Researcher: The target is a bacterial ParE-like toxin domain-containing protein: MKSRGVSGFWKCYWALPNNVRDAARAAYKKFRQNPAHPSLQLERLRSDPRFWSVRVTRDYRAVAQRFEGDVWIWIWIGSHKDFDREFPV

The starting nanobody, numbered sequentially along its chain, is: QLQLVESGGGLVQAGGSMRLSCAASGSIIDDSLGWHRQAPGKQRELVAAIADGATKYDDSVKGRFTISRDNTKNTVYLQMNSLKVEDTAVYYCARFLFDETGEEYWGQGTQVTVSS

Backbone model:
Amino acid sequence: MKSRGVSGFWKCYWALPNNVRDAARAAYKKFRQNPAHPSLQLERLRSDPRFWSVRVTRDYRAVAQRFEGDVWIWIWIGSHKDFDREFPV
Amino acid sequence: QLQLVESGGGLVQAGGSMRLSCAASGSIIDDSLGWHRQAPGKQRELVAAIADGATKYDDSVKGRFTISRDNTKNTVYLQMNSLKVEDTAVYYCARFLFDETGEEYWGQGTQVTVSS
Repeated sequence: MKSRGVSGFWKCYWALPNNVRDAARAAYKKFRQNPAHPSLQLERLRSDPRFWSVRVTRDYRAVAQRFEGDVWIWIWIGSHKDFDREFPV
Repeated sequence: QLQLVESGGGLVQAGGSMRLSCAASGSIIDDSLGWHRQAPGKQRELVAAIADGATKYDDSVKGRFTISRDNTKNTVYLQMNSLKVEDTAVYYCARFLFDETGEEYWGQGTQVTVSS
């Protein structure tokens, strides 16, 4: 597995509260070991099936695009409210 | 295992300048690195971060501090200008995600003391 964050992801990530950034690191560690870990709730976006979302906390999610060779490009992280606005059904 | 080593701290007069260095034992080109600080009795806080072409600064240091990196030396720098007594803290370098091992990496810290 290989992961990379684009500029937009990092801008979102740095805007997070400290405890949410800590949770994002913990979620990534779980994701790297097992993307199917139940707490991650990995699911394809309805608005654009090229993308997948994972749960960071109850109130925060991250979004990535998956490519061949088990490569993940992380494009966004933010609150659930902002997720509904950015990725409407 | 990735190691991060901070250097460049010390004592400086208010209004002065100092540059911190964070040397990584491996490639940092695809990663986010940043500087945190912890003053006595306070929580550790993010000061500045860099990922490739993007940077972030805490409002308290904007215009005074500059983060940069040299990918050929796997080193991140924090240039600190117009230092204030309130900048006194232990400064830590840290790596923030997408590590191949999934482990967290923090340096041991370097003390910065700003005297009036």

Modeller: Every structure and binding outcome here comes from computation, not from measurement.

Researcher: In the first round, Ala51Ile with Leu97Trp in the nanobody would impair recognition of the target. True?

Modeller: True, predicted recognition is far poorer. In the start, Ala51 in CDR2 rests against target Trp10 and Trp14, while Leu97 in CDR3 lies among target Phe9, Trp10, Tyr13, Arg25 and Tyr28. The variant has no reliable pose. Added bulk may crowd this aromatic surface, but the pair doesn't show which edit is responsible.

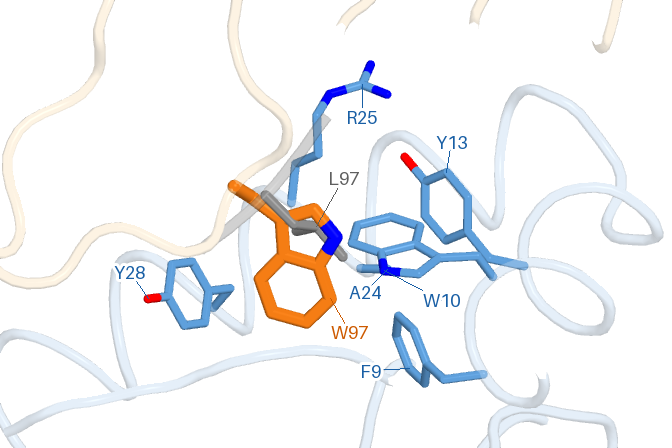
Leu97Trp beside target Phe9, Trp10, Tyr13 and Tyr28, with the old side chain gray, the new one orange and target residues blue. In every panel, a dashed line is a polar contact in that particular model; the text goes by what most predictions agree on, which may be fewer bonds.

Researcher: What happens to binding in the Ala51Tyr variant?

Modeller: It is predicted to go down. Tyrosine keeps the contacts with target Trp10 and Trp14 and adds Lys11, but the nanobody shifts. Its His36 and Leu46 meet target Trp14, while its Leu97 leaves target Phe9 and Trp10. That lost packing may outweigh the gains.

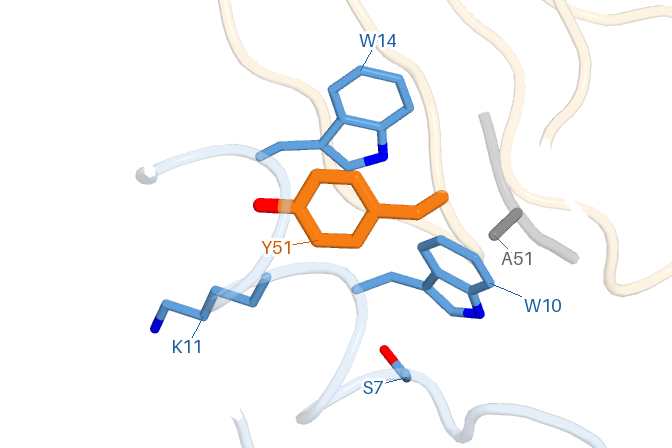
Ala51Tyr with target Ser7, Trp10, Lys11 and Trp14.

Researcher: Could Asp99Tyr with Gly102Tyr weaken the interaction?

Modeller: Yes, it is expected to weaken it greatly. Both original CDR3 residues only graze the target, around its Tyr28, Lys29 and Arg32. The variant can't be placed with confidence, and such light contacts don't explain the drop.

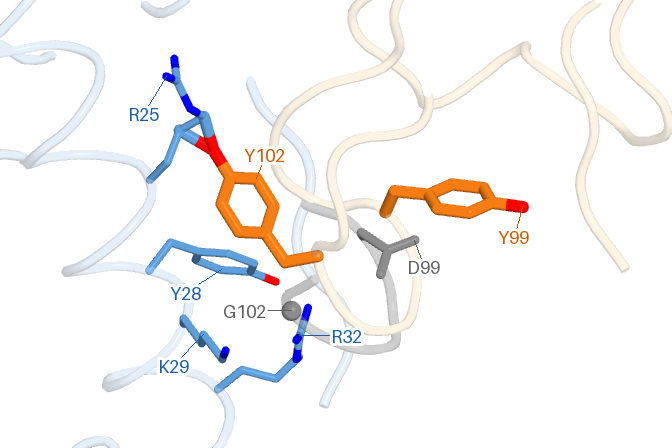
Asp99Tyr and Gly102Tyr with target Tyr28, Lys29 and Arg32.

Researcher: Does Leu97Trp alone tighten or loosen the modelled complex?

Modeller: It loosens it, though less than when paired with Ala51Ile. Leucine fits among four of the target's aromatic rings, and with tryptophan no dependable pose emerges. I infer that a broad, rigid ring suits that space poorly.

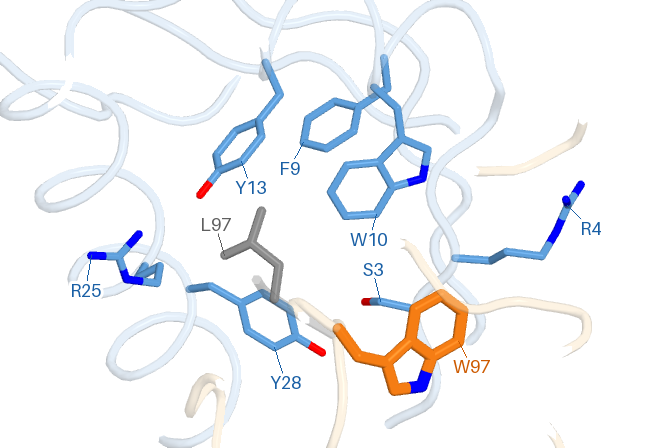
Leu97Trp with target Phe9, Trp10, Tyr13 and Tyr28.

Researcher: Ala49Thr with Phe98His: good idea or bad idea for binding?

Modeller: Bad idea; predicted binding drops sharply. The binder's Ala49 touches target Trp14, and its Phe98 nestles against a patch including target Phe9, Trp10, Tyr28 and Trp74. A more polar histidine may suit those rings less well, though the new pose is uncertain and threonine could contribute.

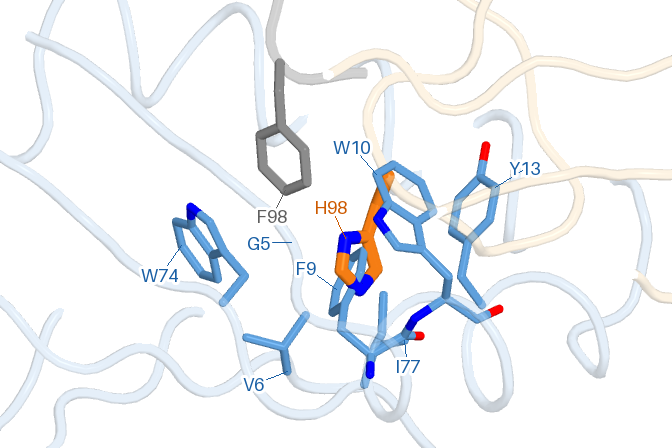
Phe98His laid onto the earlier design's pose, with target Phe9, Trp10 and Trp74.

Researcher: Ala54Asn with Asp99Glu would impair recognition. True?

Modeller: True, computed recognition is badly impaired. Ala54 in CDR2 sits against target Lys11 and Trp14, while the binder's Asp99 skims target Tyr28 and Arg32. A polar amide may be a poor substitute for that methyl group, but no trustworthy structure supports this.

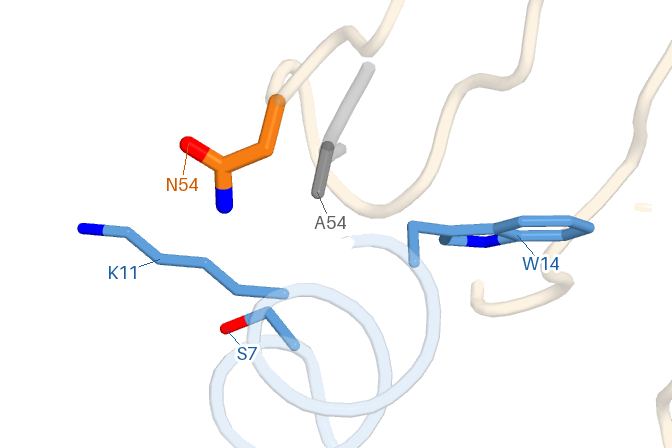
Ala54Asn with target Ser7, Lys11 and Trp14.

Researcher: What happens to binding with Glu100Trp and Thr101Glu?

Modeller: It is predicted to fall steeply. In CDR3, Glu100 makes a backbone hydrogen bond to target Arg32, which the neighbouring Thr101 only brushes. A backbone bond could survive a new side chain, and the variant's pose is unresolved, so the contacts leave this unexplained.

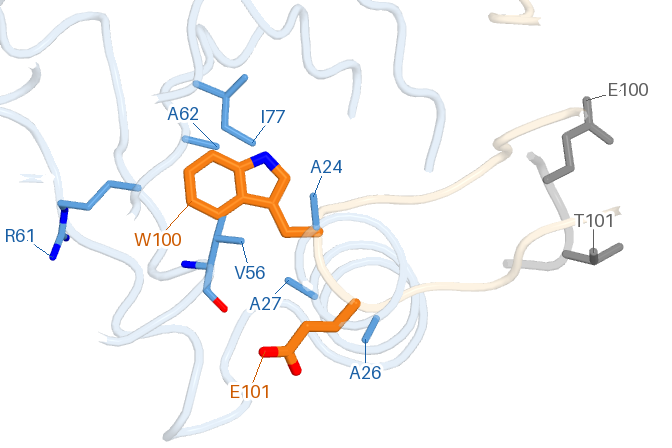
Glu100Trp and Thr101Glu laid onto the earlier design's pose, with target Ala24, Ala26, Ala27 and Arg61.

Researcher: Could Ala51Val with Lys56Ala weaken the interaction?

Modeller: Yes, the predicted weakening is large. Both original CDR2 residues touch target Trp14, and the variant finds no convincing pose. Losing lysine's long carbon chain may remove packing, or valine's branch may crowd the ring. The start remains the best design so far.

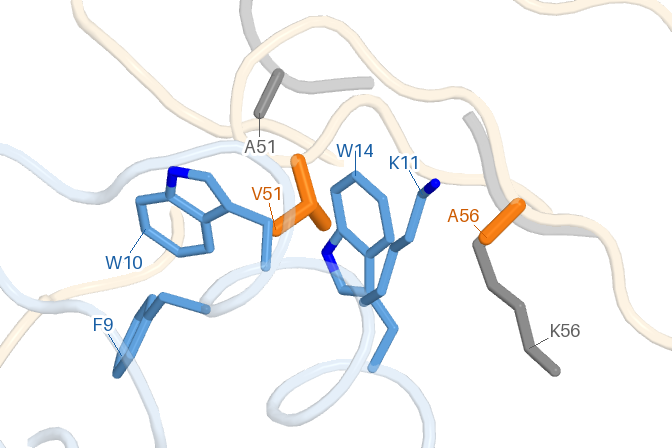
Ala51Val and Lys56Ala laid onto the earlier design's pose, with target Trp10, Lys11 and Trp14.

Researcher: In the model, does Ala54Val tighten or loosen the complex?

Modeller: It tightens the modelled complex. Alanine touches target Lys11 and Trp14, whereas valine lies against Ser7, Trp10 and Lys11. The binder's Leu46 also reaches target Trp14, although a few contacts elsewhere lapse. A slightly larger nonpolar group seems to cover this helix better, and Val54 is carried forward.

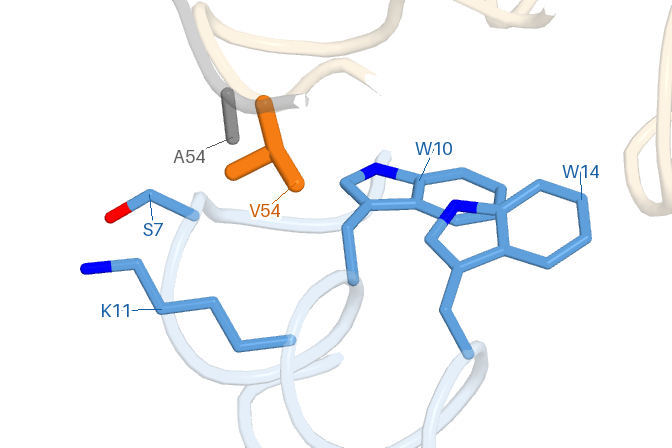
Ala54Val with target Ser7, Trp10, Lys11 and Trp14.

Researcher: Val54Trp with Phe98Trp: good idea or bad idea?

Modeller: Bad idea; expected binding falls far below the best design so far. The binder's Val54 already meets the target helix, and its Phe98 is surrounded by target Phe9, Trp10, Tyr28 and Trp74. Either site might be overfilled, but the variant's placement is too uncertain to tell.

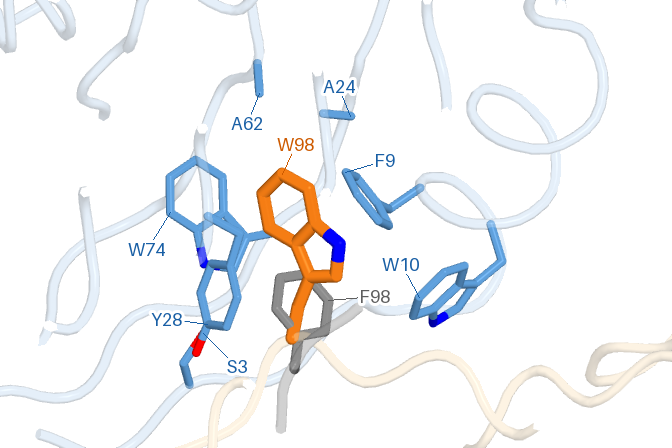
Phe98Trp with target Phe9, Trp10, Tyr28 and Trp74.

Researcher: Ala49Ile with Gly102Ala would impair recognition. True?

Modeller: True, predicted recognition suffers heavily. The binder's Ala49 lies against target Trp14, its Gly102 hardly reaches target Arg32, and the variant has no reliable pose. Both branched replacements at position 49 fare poorly, which suggests limited room, though neither is tested alone.

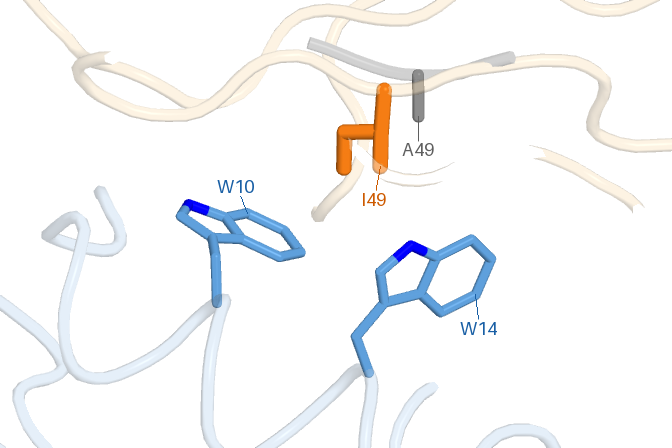
Ala49Ile with target Trp10 and Trp14.

Researcher: What happens to binding with Ser32Pro and Asp52Ile?

Modeller: It is predicted to go up. In the best design so far, Ser32 in CDR1 touches target Trp10; proline spans both Trp10 and Trp14. The binder's Asp52 has a salt bridge to target Arg4 and contacts with Val6 and Ser7, whereas isoleucine makes just a backbone hydrogen bond to Ser7. The binder's Asp30 loses target Arg4 too, but its Ala51 and Val54 gain target Trp14. Nonpolar packing apparently repays the lost salt bridges. Neither edit can take sole credit, and both are kept.

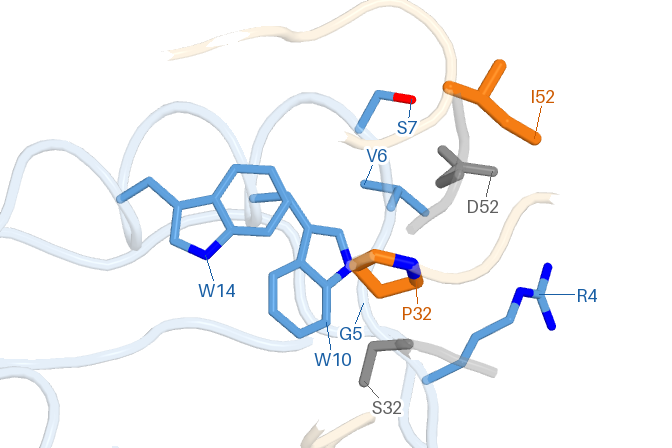
Asp52Ile and Ser32Pro with target Arg4, Ser7, Trp10 and Trp14.

Researcher: Could Pro32Arg with Gly102Val weaken the interaction?

Modeller: Yes, severely, according to the prediction. A long, charged arginine replaces the compact ring against target Trp10 and Trp14, while valine may restrict CDR3 where glycine skirts target Tyr28, Lys29 and Arg32. Without a credible pose, either explanation is tentative.

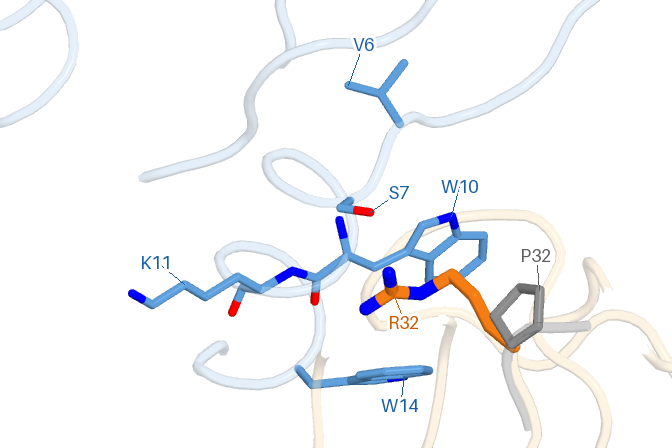
Pro32Arg laid onto the earlier design's pose, with target Ser7, Trp10 and Trp14.

Researcher: Does Ala51Trp with Val54Ala tighten or loosen the complex?

Modeller: It tightens the computed complex. Alanine at binder position 51 touches only target Trp10 and Trp14. Tryptophan keeps both, adds Ser7 and Lys11, and hydrogen bonds to Ser7's side chain and backbone. The restored Ala54 makes no lasting contact, so Trp51 seems to take over the surface valine covered. Tyrosine fares worse at 51 in the starting design, so ring shape or the intervening edits may matter. The pair is carried forward.

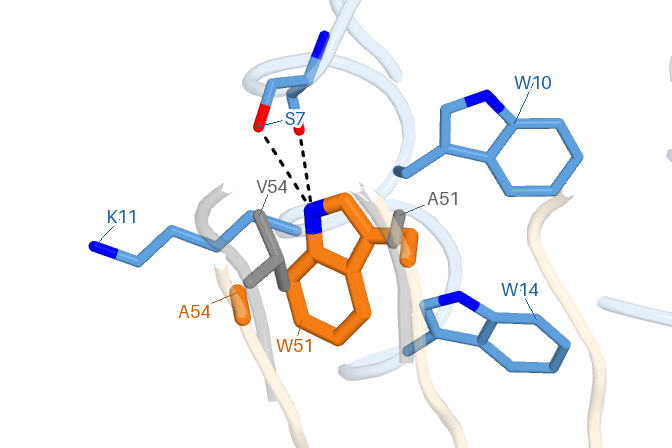
Ala51Trp and Val54Ala with target Ser7, Trp10, Lys11 and Trp14.

Researcher: Pro32Trp with Phe98Lys: good idea or bad idea?

Modeller: Bad idea; predicted binding drops a long way. The binder's Pro32 rests on target Trp10, and its Phe98 now lies among target Phe9, Trp10, Tyr13, Ala24, Arg25 and Tyr28. Putting a charge in that largely nonpolar patch is probably costly, but the pose is undetermined and tryptophan's bulk may also hurt.

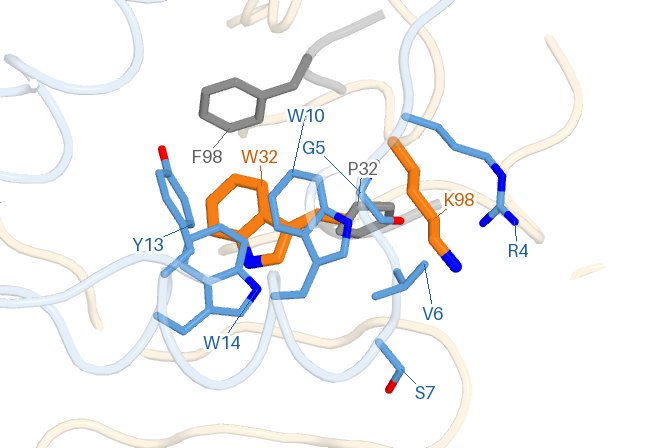
Phe98Lys and Pro32Trp laid onto the earlier design's pose, with target Trp10, Tyr13 and Trp14.

Researcher: Asp99Leu would impair recognition. True?

Modeller: True, modelled recognition is much worse. Leucine keeps aspartate's backbone hydrogen bond to target Tyr28, adds one to Ser3, and settles against Arg4, Phe9, Trp10, Tyr28 and Trp74. Meanwhile the binder's Phe96 moves from target Tyr28 to Trp10 and Trp14, and its Leu46 and Lys56 lose target Asn18 and Ala15, respectively. The rearrangement may cost more than leucine gains.

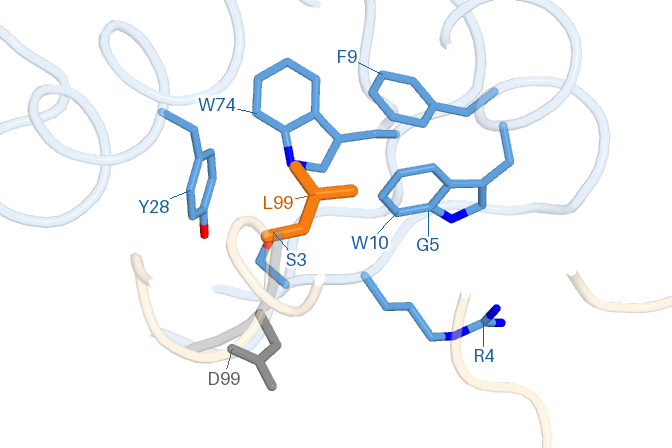
Asp99Leu with target Ser3, Phe9, Trp10, Tyr28 and Trp74.

Researcher: What happens to binding with Pro32Ala and Phe98Met?

Modeller: It is expected to go down sharply. Alanine offers target Trp10 less surface than proline, and methionine lacks the flat ring that sits among target Phe9, Tyr13 and Tyr28. No firm pose emerges. Staying nonpolar seems insufficient at one or both sites.

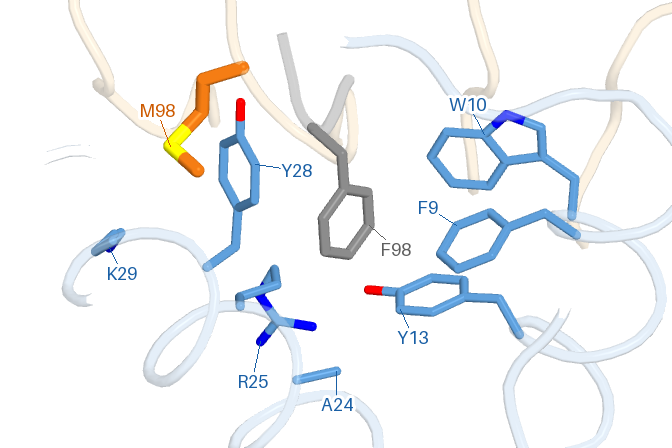
Phe98Met laid onto the earlier design's pose, with target Phe9, Trp10, Tyr13 and Tyr28.

Researcher: Which design is best overall?

Modeller: The one from round fourteen, predicted to bind far better than the start and with a confidently modelled interface. It carries Ser32Pro, Ala51Trp and Asp52Ile, with position 54 back at alanine: QLQLVESGGGLVQAGGSMRLSCAASGSIIDDPLGWHRQAPGKQRELVAAIWIGATKYDDSVKGRFTISRDNTKNTVYLQMNSLKVEDTAVYYCARFLFDETGEEYWGQGTQVTVSS

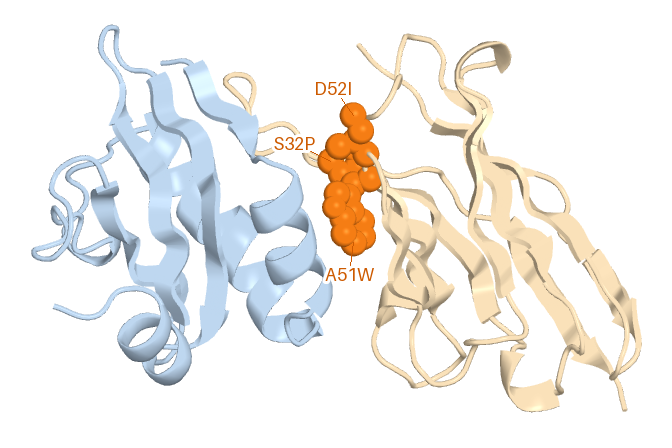
The whole final complex, with the target pale blue, the binder pale orange and side chains that differ from the start as orange spheres.

Researcher: What does this target want from a binder?

Modeller: The predictions favor well-fitted nonpolar packing on its aromatic helices. Around target Trp10 and Trp14, that means a compact Pro32, introduced together with Ile52, and a broad Trp51 that also hydrogen bonds to target Ser7. The binder's Leu46, small Ala49 and long Lys56 complete the cover of target Trp14. Valine helps at 54 beside Ala51, while alanine serves beside Trp51.

In CDR3, they favor keeping Phe98 among target Phe9, Trp10, Tyr13 and Tyr28, Phe96 against target Arg25, Tyr28 and Lys29, and an acidic Glu104 paired with target Arg25 and Lys29. The binder's Asp99 and Thr101 add backbone hydrogen bonds.

The single edits to avoid are Ala51Tyr, Leu97Trp and Asp99Leu. Replacing Phe98 or Gly102, branching at 49 or 51, and bulk at 32 also look unfavorable, though that evidence comes only from pairs. Extra contacts at one position are not predicted to help unless the rest of the interface accommodates them.